# Mutating a minibinder against a VRR-NUC domain protein

A leucine sits midway along a strand of the target, a VRR-NUC domain-containing protein from Alphaproteobacteria. The starting design, a 94-residue minibinder, pairs its first strand with that strand and rests two helices nearby. Nothing here is measured in a lab: every structure and outcome is computed.

Target sequence: MLKLRPELAASTAARKARSKGSPEDRLHRAVASYLSLALHDDECLWWHCPNGEYRSPKTAAKLKAFGVRPGVPDICLILPGGTAGFIELKAEKGVLSPTQKAFSLRSNSIGAKWAVCRSLEEVAITLNNWGVPLHATLFNNQICKRLA

Starting binder: EEEDGEPEMILTLNFPRATRRNRPAAARAIRPSLRALRRIARFERRRGRGPRRTRRAVRAAIRLLESGVEPPPRLEVPLFGYSEEDVEEAITPD

Predicted complex (target, then binder):
């Protein structure tokens, strides 16, 4: 007679079906919404440089031939007066890659503005420091008082 | 229950003064603010119970901007009971 083994209680790890991506993805979405609210195109133009998405080897080779550059920040800007600005978005514990560090050094040496930001508050402070007019704030009351 | 102090978070919106020459641009400046306020109102509904003062302030701001009356150059909307994460979620499209 075959002896039945006790059924192993399989612990199916609870799937966190948040599906909304990493903390950096959430920050990026919030920043894009904030910039769309707070910036006027004729004062400060901005766009997202899509980095880090999967690409087939054929597509990757094509983009390299077209001059894609690793380490370009998530947010690129034309600031008042025409100066280039760059904002790298990172989660609280995120670190800069070697190519991101190299880009920051080169862009700063040329006279562009570059920053890493980890929150909407840091983005707003950074843009204010760069002389960008902000048409909306969604931040701490004490921060608003300082920026005014 | 009324709150006596200042809210932790404030949505401050700035509008250009409407003139004869810039009226269409001034009208277009309202749209991003309405979009953001409507997202915040939706967020309030999704999370259920929020401070009544916040819900009232958001609704009043929406009504003001929809009215066709020139908004004040600076409109402050208090967000009582909002954390930084609440703000990020509220203004993000679904």
């Amino acid at each position: 007679m075959l002896k039945l083994r006790p059924e192993l209680a399989a612990s199916t790890a609870a799937r966190k079906a948040r599906s909304k991506g990493s903390p950096e993805d959430r920050l990026h979405r919030a920043v894009a919404s904030y910039l769309s609210l707070a910036l006027h195109d004729d004062e400060c133009l901005w766009w997202h440089c899509p980095n880090g998405e999967y690409r087939s080897p054929k597509t990757a080779a094509k983009l390299k031939a077209f001059g894609v550059r690793p380490g370009v920040p998530d947010i690129c800007l034309i600031l008042p007066g025409g100066t280039a600005g760059f904002i790298e978005l990172k989660a609280e514990k995120g670190v800069l890659s070697p190519t991101q560090k190299a880009f920051s050094l080169r862009s700063n040496s040329i006279g562009a503005k570059w920053a890493v930001c980890r929150s909407l508050e840091e983005v707003a402070i950074t843009l204010n420091n760069w002389g960008v007019p902000l048409h909306a704030t969604l931040f701490n009351n004490q921060i608003c008082k300082r920026l005014a | 229950e009324e709150e006596d102090g200042e809210p932790e978070m404030i949505l401050t919106l700035n509008f250009p003064r409407a003139t004869r020459r810039n009226r269409p641009a001034a009208a277009r400046a309202i749209r991003p603010s309405l979009r953001a306020l409507r997202r915040i109102a939706r967020f309030e509904r999704r999370r259920g119970r929020g401070p009544r003062r916040t819900r009232r302030a958001v609704r009043a701001a929406i009504r003001l901007l929809e009215s066709g009356v020139e908004p004040p150059p600076r409109l402050e909307v208090p967000l009582f009971g909002y954390s930084e994460e609440d703000v990020e979620e509220a203004i993000t499209p679904d």

All mutations are in the binder. Each variant is compared with the baseline, the best design up to that point.

## Alanine 25 to arginine

Q: With alanine 25 to arginine, is the binder predicted to become less sticky toward the target?

A: No, about equally sticky. Ala25, in the first helix, has no lasting target contact, while arginine forms salt bridges with the target's Asp42 and Glu43. Water may compete for these charges and offset the gain. The baseline stands.

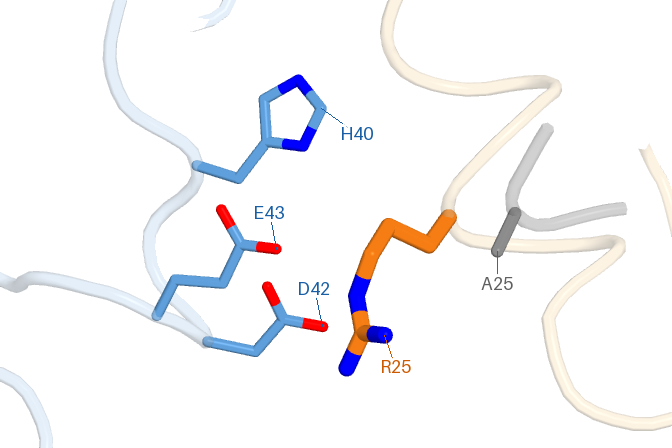
Alanine 25 (gray) to arginine (orange) near target His40, Asp42 and Glu43 (blue), with the old binder laid onto the new pose. The close-ups each come from a single predicted structure, whose polar contacts are dashed; the text follows the consensus of the predictions, so the two can differ.

## Threonine 92 to phenylalanine

Q: Could threonine 92 to phenylalanine weaken the interaction?

A: Yes, the predicted weakening is large. Thr92, just past the third helix, rests against target Arg29. The variant cannot be placed with confidence, perhaps because the ring is too bulky here. Threonine stays.

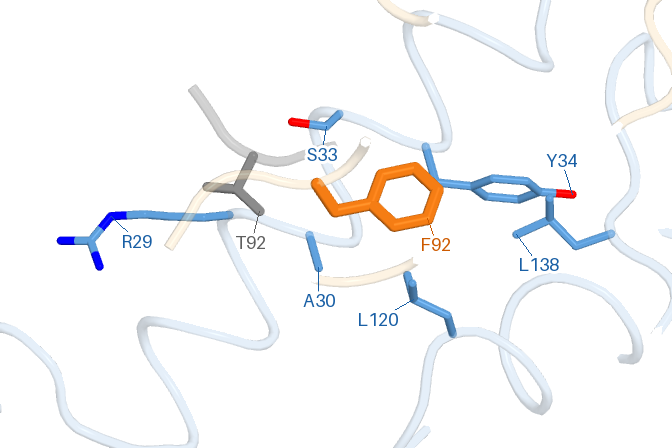
Threonine 92 to phenylalanine, with target Arg29, Ala30, Ser33 and Tyr34.

## Leucine 11 to valine

Q: Which label fits leucine 11 to valine: beneficial, detrimental or neutral?

A: Strongly detrimental, by prediction. Leu11, on the first strand, presses against the target's mid-strand leucine, Leu138. With valine, no reliable complex emerges. The shorter side chain may fail to reach its hydrophobic partner, and leucine is kept.

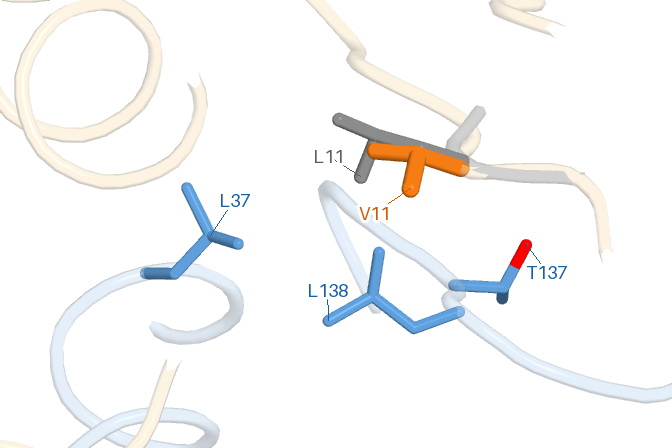
Leucine 11 to valine, overlaid on the baseline pose near target Leu37, Thr137 and Leu138.

## Methionine 9 to lysine

Q: Is methionine 9 to lysine expected to make the binder less sticky?

A: No, stickier. Met9, on the first strand, lies against target Leu138, Phe139 and Asn140. Lysine keeps only the Asn140 contact but adds a hydrogen bond to it, suggesting that a polar tip suits this spot. Lys9 joins the baseline.

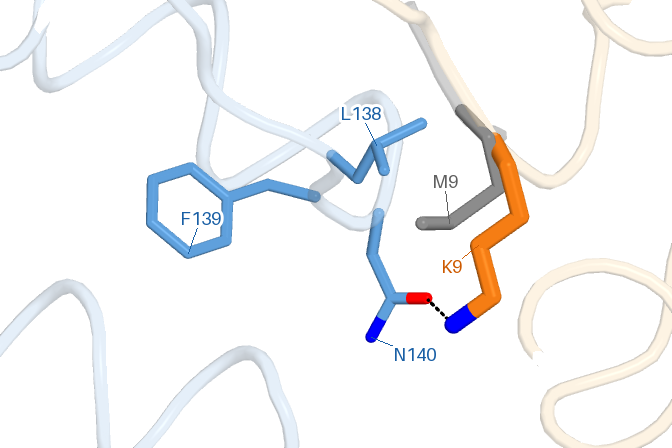
Methionine 9 to lysine, with target Leu138, Phe139 and Asn140.

## Glutamate 8 to phenylalanine, alanine 25 to arginine, glutamate 84 to lysine

Q: Could these three mutations weaken the interaction?

A: Unlikely; they are predicted to strengthen it. Phe8, in the loop before the first strand, keeps glutamate's backbone pairing with target Asn141, and adds further hydrogen bonding and packing there. Arg25 again pairs with target Asp42 and Glu43.

In the third helix, Glu84 sits near the like charge of target Glu121. Lysine instead forms a salt bridge with target Glu92, hydrogen-bonds to the Arg118 backbone and touches Ser119. Lys9 loses its bond to target Asn140. Relief of repulsion may help, but no single mutation can be credited. All three carry forward.

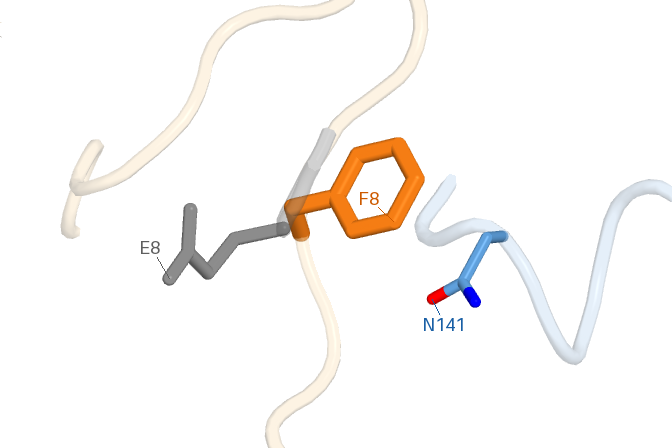
Glutamate 8 to phenylalanine, beside target Asn141.

## Isoleucine 10 to valine

Q: Is isoleucine 10 to valine beneficial, detrimental or neutral?

A: Neutral, as modelled. Valine keeps this strand position's backbone pairing with target Phe139 and its packing against Asn141. It loses contact with target Cys144, which therefore seems dispensable. The baseline retains Ile10.

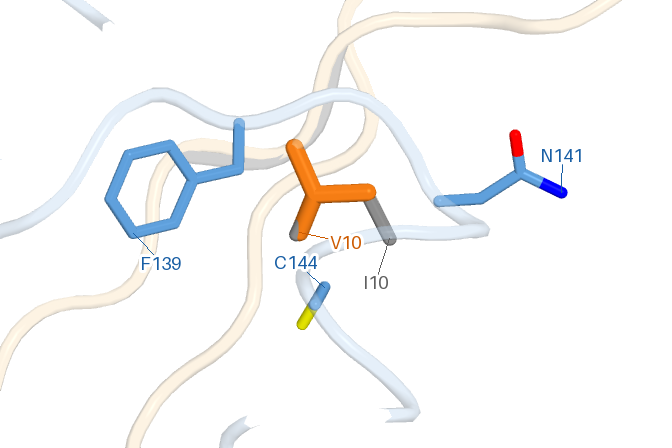
Isoleucine 10 to valine, with target Phe139, Asn141 and Cys144.

## Leucine 11 to tyrosine, lysine 84 to histidine, glutamate 88 to alanine

Q: With these mutations, does the modelled binder become less sticky?

A: Yes, far less. In the baseline, Leu11 meets target Leu138, Lys84 reaches target Glu92, Arg118 and Ser119, and Glu88 in the third helix leans on target Leu27 and Ala30. The variant has no dependable pose. Position 11 is a suspect, given the valine result, but the causes cannot be separated. None is kept.

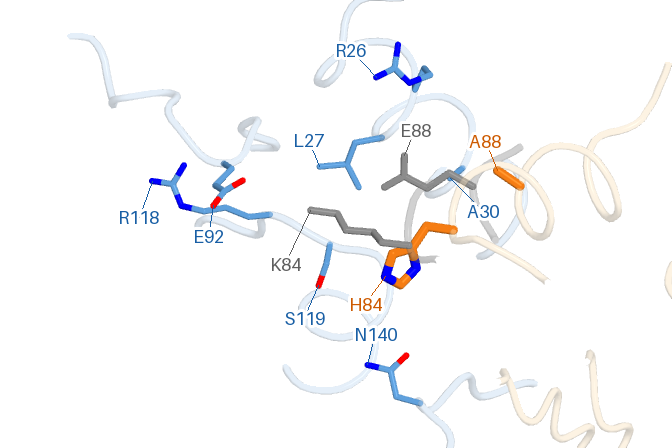
Lysine 84 to histidine and glutamate 88 to alanine, with target Leu27, Ala30, Glu92, Arg118 and Ser119.

## Proline 32 to valine

Q: Could proline 32 to valine weaken the interaction?

A: Unlikely; the prediction is a stronger one. Both residues touch target Leu37 from the first helix, and the differences appear nearby. Binder Arg28 gains hydrogen bonds to the backbone of target Ser36 and Leu39, while Arg25 trades target Asp42 for contact with His40. Proline lacks the amide hydrogen used in helical bonding, so valine may let the helix settle better. Val32 enters the baseline.

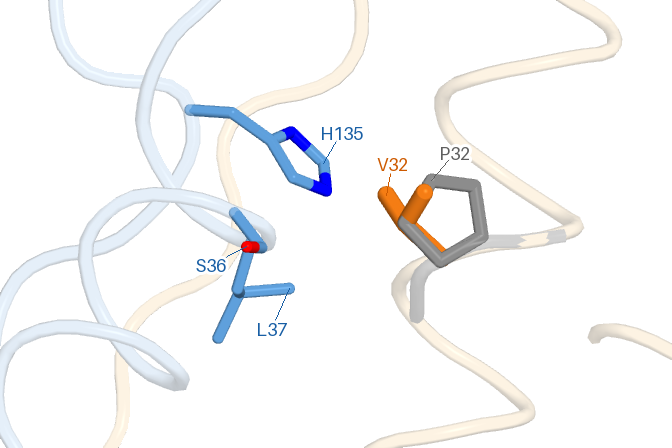
Proline 32 to valine, with target Ser36, Leu37 and His135.

## Phenylalanine 8 to asparagine, isoleucine 10 to tyrosine, threonine 92 to aspartate

Q: Which label suits this trio: beneficial, detrimental or neutral?

A: It is predicted to be very detrimental. The binder adopts a different pose, in which position 8 leaves target Asn141 and position 92 leaves target Arg29. Tyr10 lies against target Ala136 instead of pairing with Phe139. The original strand alignment appears lost, though no one mutation can be blamed. The baseline stands.

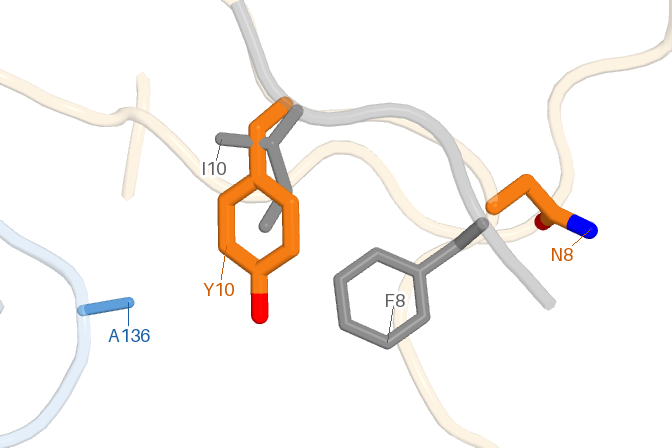
Isoleucine 10 to tyrosine and phenylalanine 8 to asparagine, with target Ala136 and the old binder laid onto the new pose.

## Asparagine 14 to histidine

Q: Is asparagine 14 to histidine predicted to make the binder less sticky?

A: No, about as sticky as before. At the end of the first strand, histidine gives up a hydrogen bond to the backbone of target Leu134, but keeps the backbone pairing with target His135 and packs against it. That pairing may be what counts. Asn14 stays.

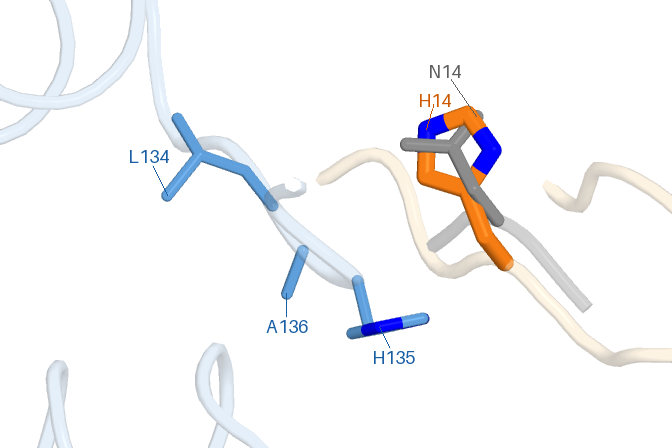
Asparagine 14 to histidine, with target Leu134, His135 and Ala136.

## Lysine 84 to alanine

Q: Could lysine 84 to alanine weaken the interaction?

A: Unlikely; predicted binding stays similar. In this baseline, Lys84 bonds to the backbone of target Arg118 and touches Ser119. Alanine does neither, although binder Glu88 gains contact with target Leu120. A positive charge seems unnecessary here, but the baseline keeps lysine.

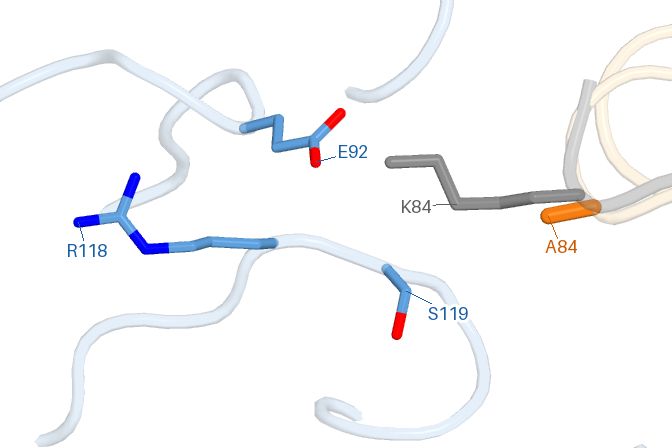
Lysine 84 to alanine, with target Glu92, Arg118 and Ser119.

## Isoleucine 10 to serine, serine 33 to alanine, isoleucine 91 to leucine

Q: Is this combination beneficial, detrimental or neutral?

A: Heavily detrimental in the prediction. Ser10 keeps its backbone pairing but swaps packing against target Asn141 and Cys144 for a hydrogen bond to Asn141. Ala33, in the first helix, loses serine's hydrogen bond to target His135. Leu91, in the third helix, still bonds through its backbone to the target's Ser33, but no longer nestles among target Ala30, Ser33, Tyr34 and Leu120. Any of these losses could matter, and the variant is dropped.

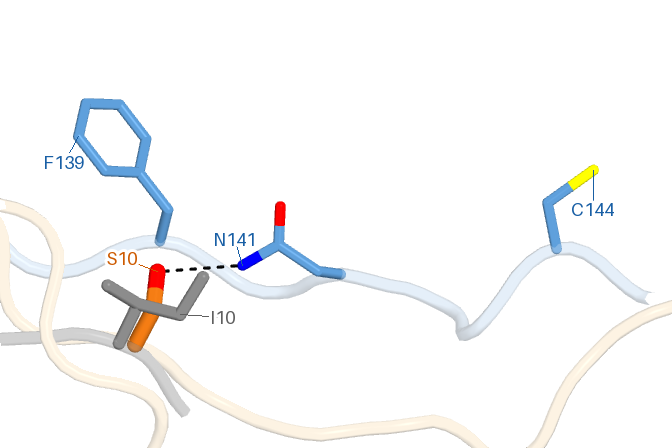
Isoleucine 10 to serine, with target Phe139, Asn141 and Cys144.

## Asparagine 14 to isoleucine, phenylalanine 15 to leucine, proline 51 to glycine

Q: With these mutations, is the binder expected to become less sticky?

A: Yes, much less, and its placement becomes uncertain. In the baseline, Asn14 bonds to target Leu134 and His135, and the neighbouring loop residue Phe15 rests on His135. Pro51, in another loop, has no regular target contact. Either disturbed contacts around His135 or a looser fold could be responsible. None carries forward.

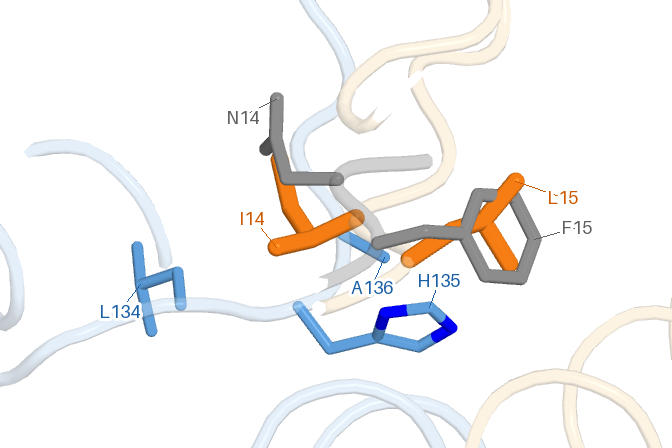
Asparagine 14 to isoleucine and phenylalanine 15 to leucine, overlaid on the baseline pose near target Leu134, His135 and Ala136.

## Isoleucine 10 to serine, threonine 12 to isoleucine, valine 32 to proline

Q: Could this set weaken the interaction?

A: Yes, the modelled interaction is weaker. Ser10 again trades packing for a hydrogen bond to target Asn141. Ile12 keeps the strand's pairing with target Thr137 and adds contact with Phe139. Pro32 still touches target Leu37, but binder Arg28 loses its bond to target Ser36 and Arg25 leaves His40. This partly reverses the changes seen with valine, so proline plausibly contributes. The baseline stands.

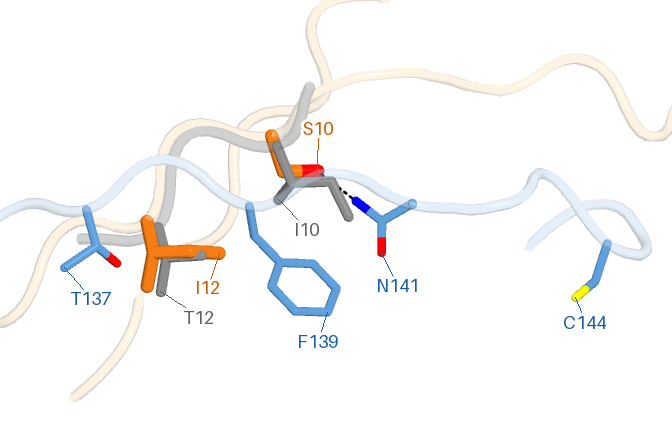
Isoleucine 10 to serine and threonine 12 to isoleucine, with target Thr137, Phe139, Asn141 and Cys144.

## Serine 33 to alanine

Q: Which label fits serine 33 to alanine alone: beneficial, detrimental or neutral?

A: Detrimental, with a large predicted loss. Without the hydroxyl, the hydrogen bond to target His135 disappears, and alanine only grazes target Leu37. Binder Arg28 also loses its bonds to target Ser36 and Leu39, suggesting that the serine positions the whole helix. This mutation could by itself account for the earlier loss in the trio containing it. Serine stays.

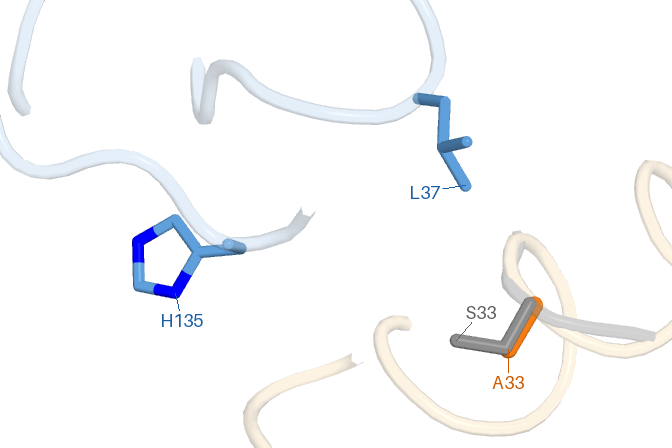
Serine 33 to alanine, with target Leu37 and His135.

## Leucine 79 to isoleucine

Q: Does leucine 79 to isoleucine make the binder less sticky in the prediction?

A: Yes, far less, with no trustworthy pose. Leu79, on the second strand, only brushes target Leu138, so the contacts do not explain the result. Branching closer to the backbone may upset the binder's own packing. Leucine is retained.

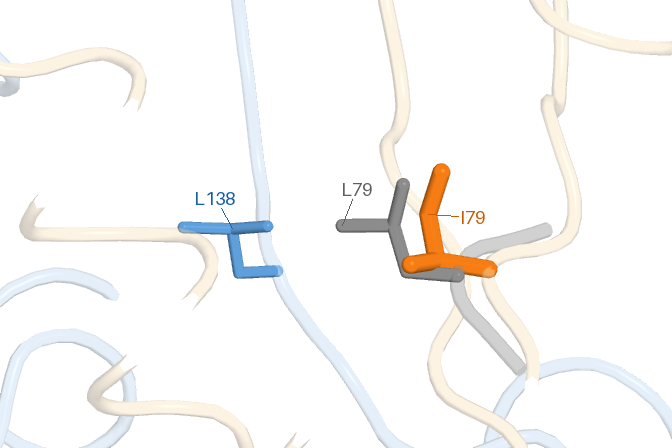
Leucine 79 to isoleucine, overlaid on the baseline pose near target Leu138.

## Threonine 12 to phenylalanine, arginine 25 to proline, arginine 28 to serine

Q: Could these mutations weaken the interaction?

A: Yes, predicted binding falls sharply, and no convincing complex forms. In the baseline, Thr12 pairs with target Thr137, while the arginines contact target Ser36, Leu39, His40 and Glu43. A bulky ring, a proline within the helix or the loss of Arg28's reach could each be at fault. None is adopted.

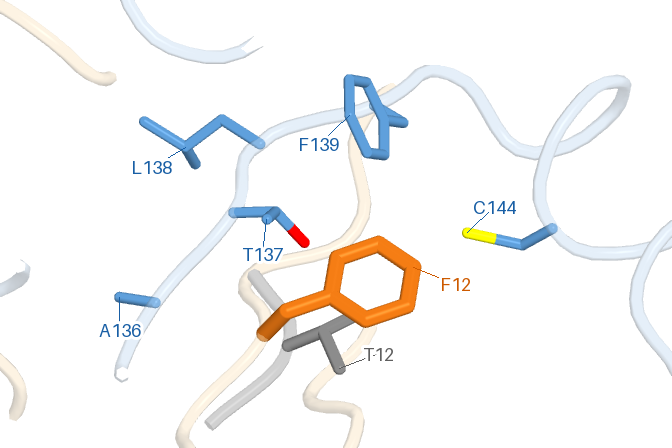
Threonine 12 to phenylalanine, overlaid on the baseline pose near target Thr137, Leu138 and Phe139.

## The resulting design

The best design carries Phe8, Lys9, Arg25, Val32 and Lys84. It has a confidently modelled interface and is predicted to bind far better than the start. Its Lys9 now forms a salt bridge with target Glu121.

Final binder: EEEDGEPFKILTLNFPRATRRNRPRAARAIRVSLRALRRIARFERRRGRGPRRTRRAVRAAIRLLESGVEPPPRLEVPLFGYSKEDVEEAITPD

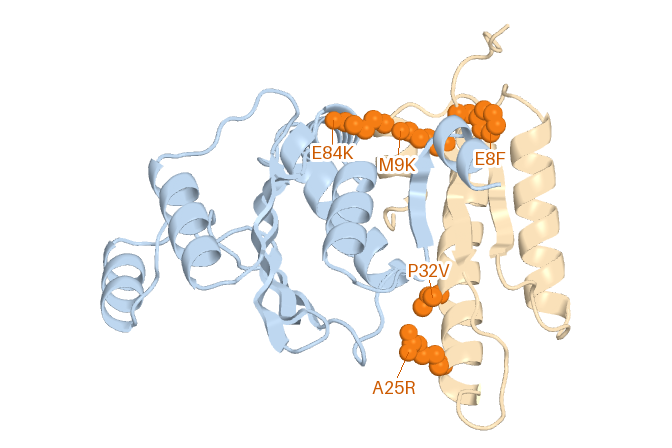
The whole final complex, with the target pale blue, the binder pale orange and the changed side chains as orange spheres.

## What this target wants

The predictions favor a binder strand whose positions 8, 10, 12 and 14 pair through the backbone with target Asn141, Phe139, Thr137 and His135. Along it, they prefer lysine over methionine at 9 and leucine at 11, against target Leu138. Position 10 accepts isoleucine or valine, and position 14 asparagine or histidine.

In the first helix, they favor a serine at 33 to hydrogen-bond with target His135, and valine over proline at 32, beside target Leu37. Binder Arg28 and Ile91 are also well connected, though neither is tested alone. Added salt bridges are no guarantee: Arg25 alone changes little, and position 84 does about as well with alanine as with lysine.

The predictions argue against shortening Leu11 to valine, removing the hydroxyl of binder Ser33, placing phenylalanine at 92, or swapping Leu79 even for its isomer isoleucine.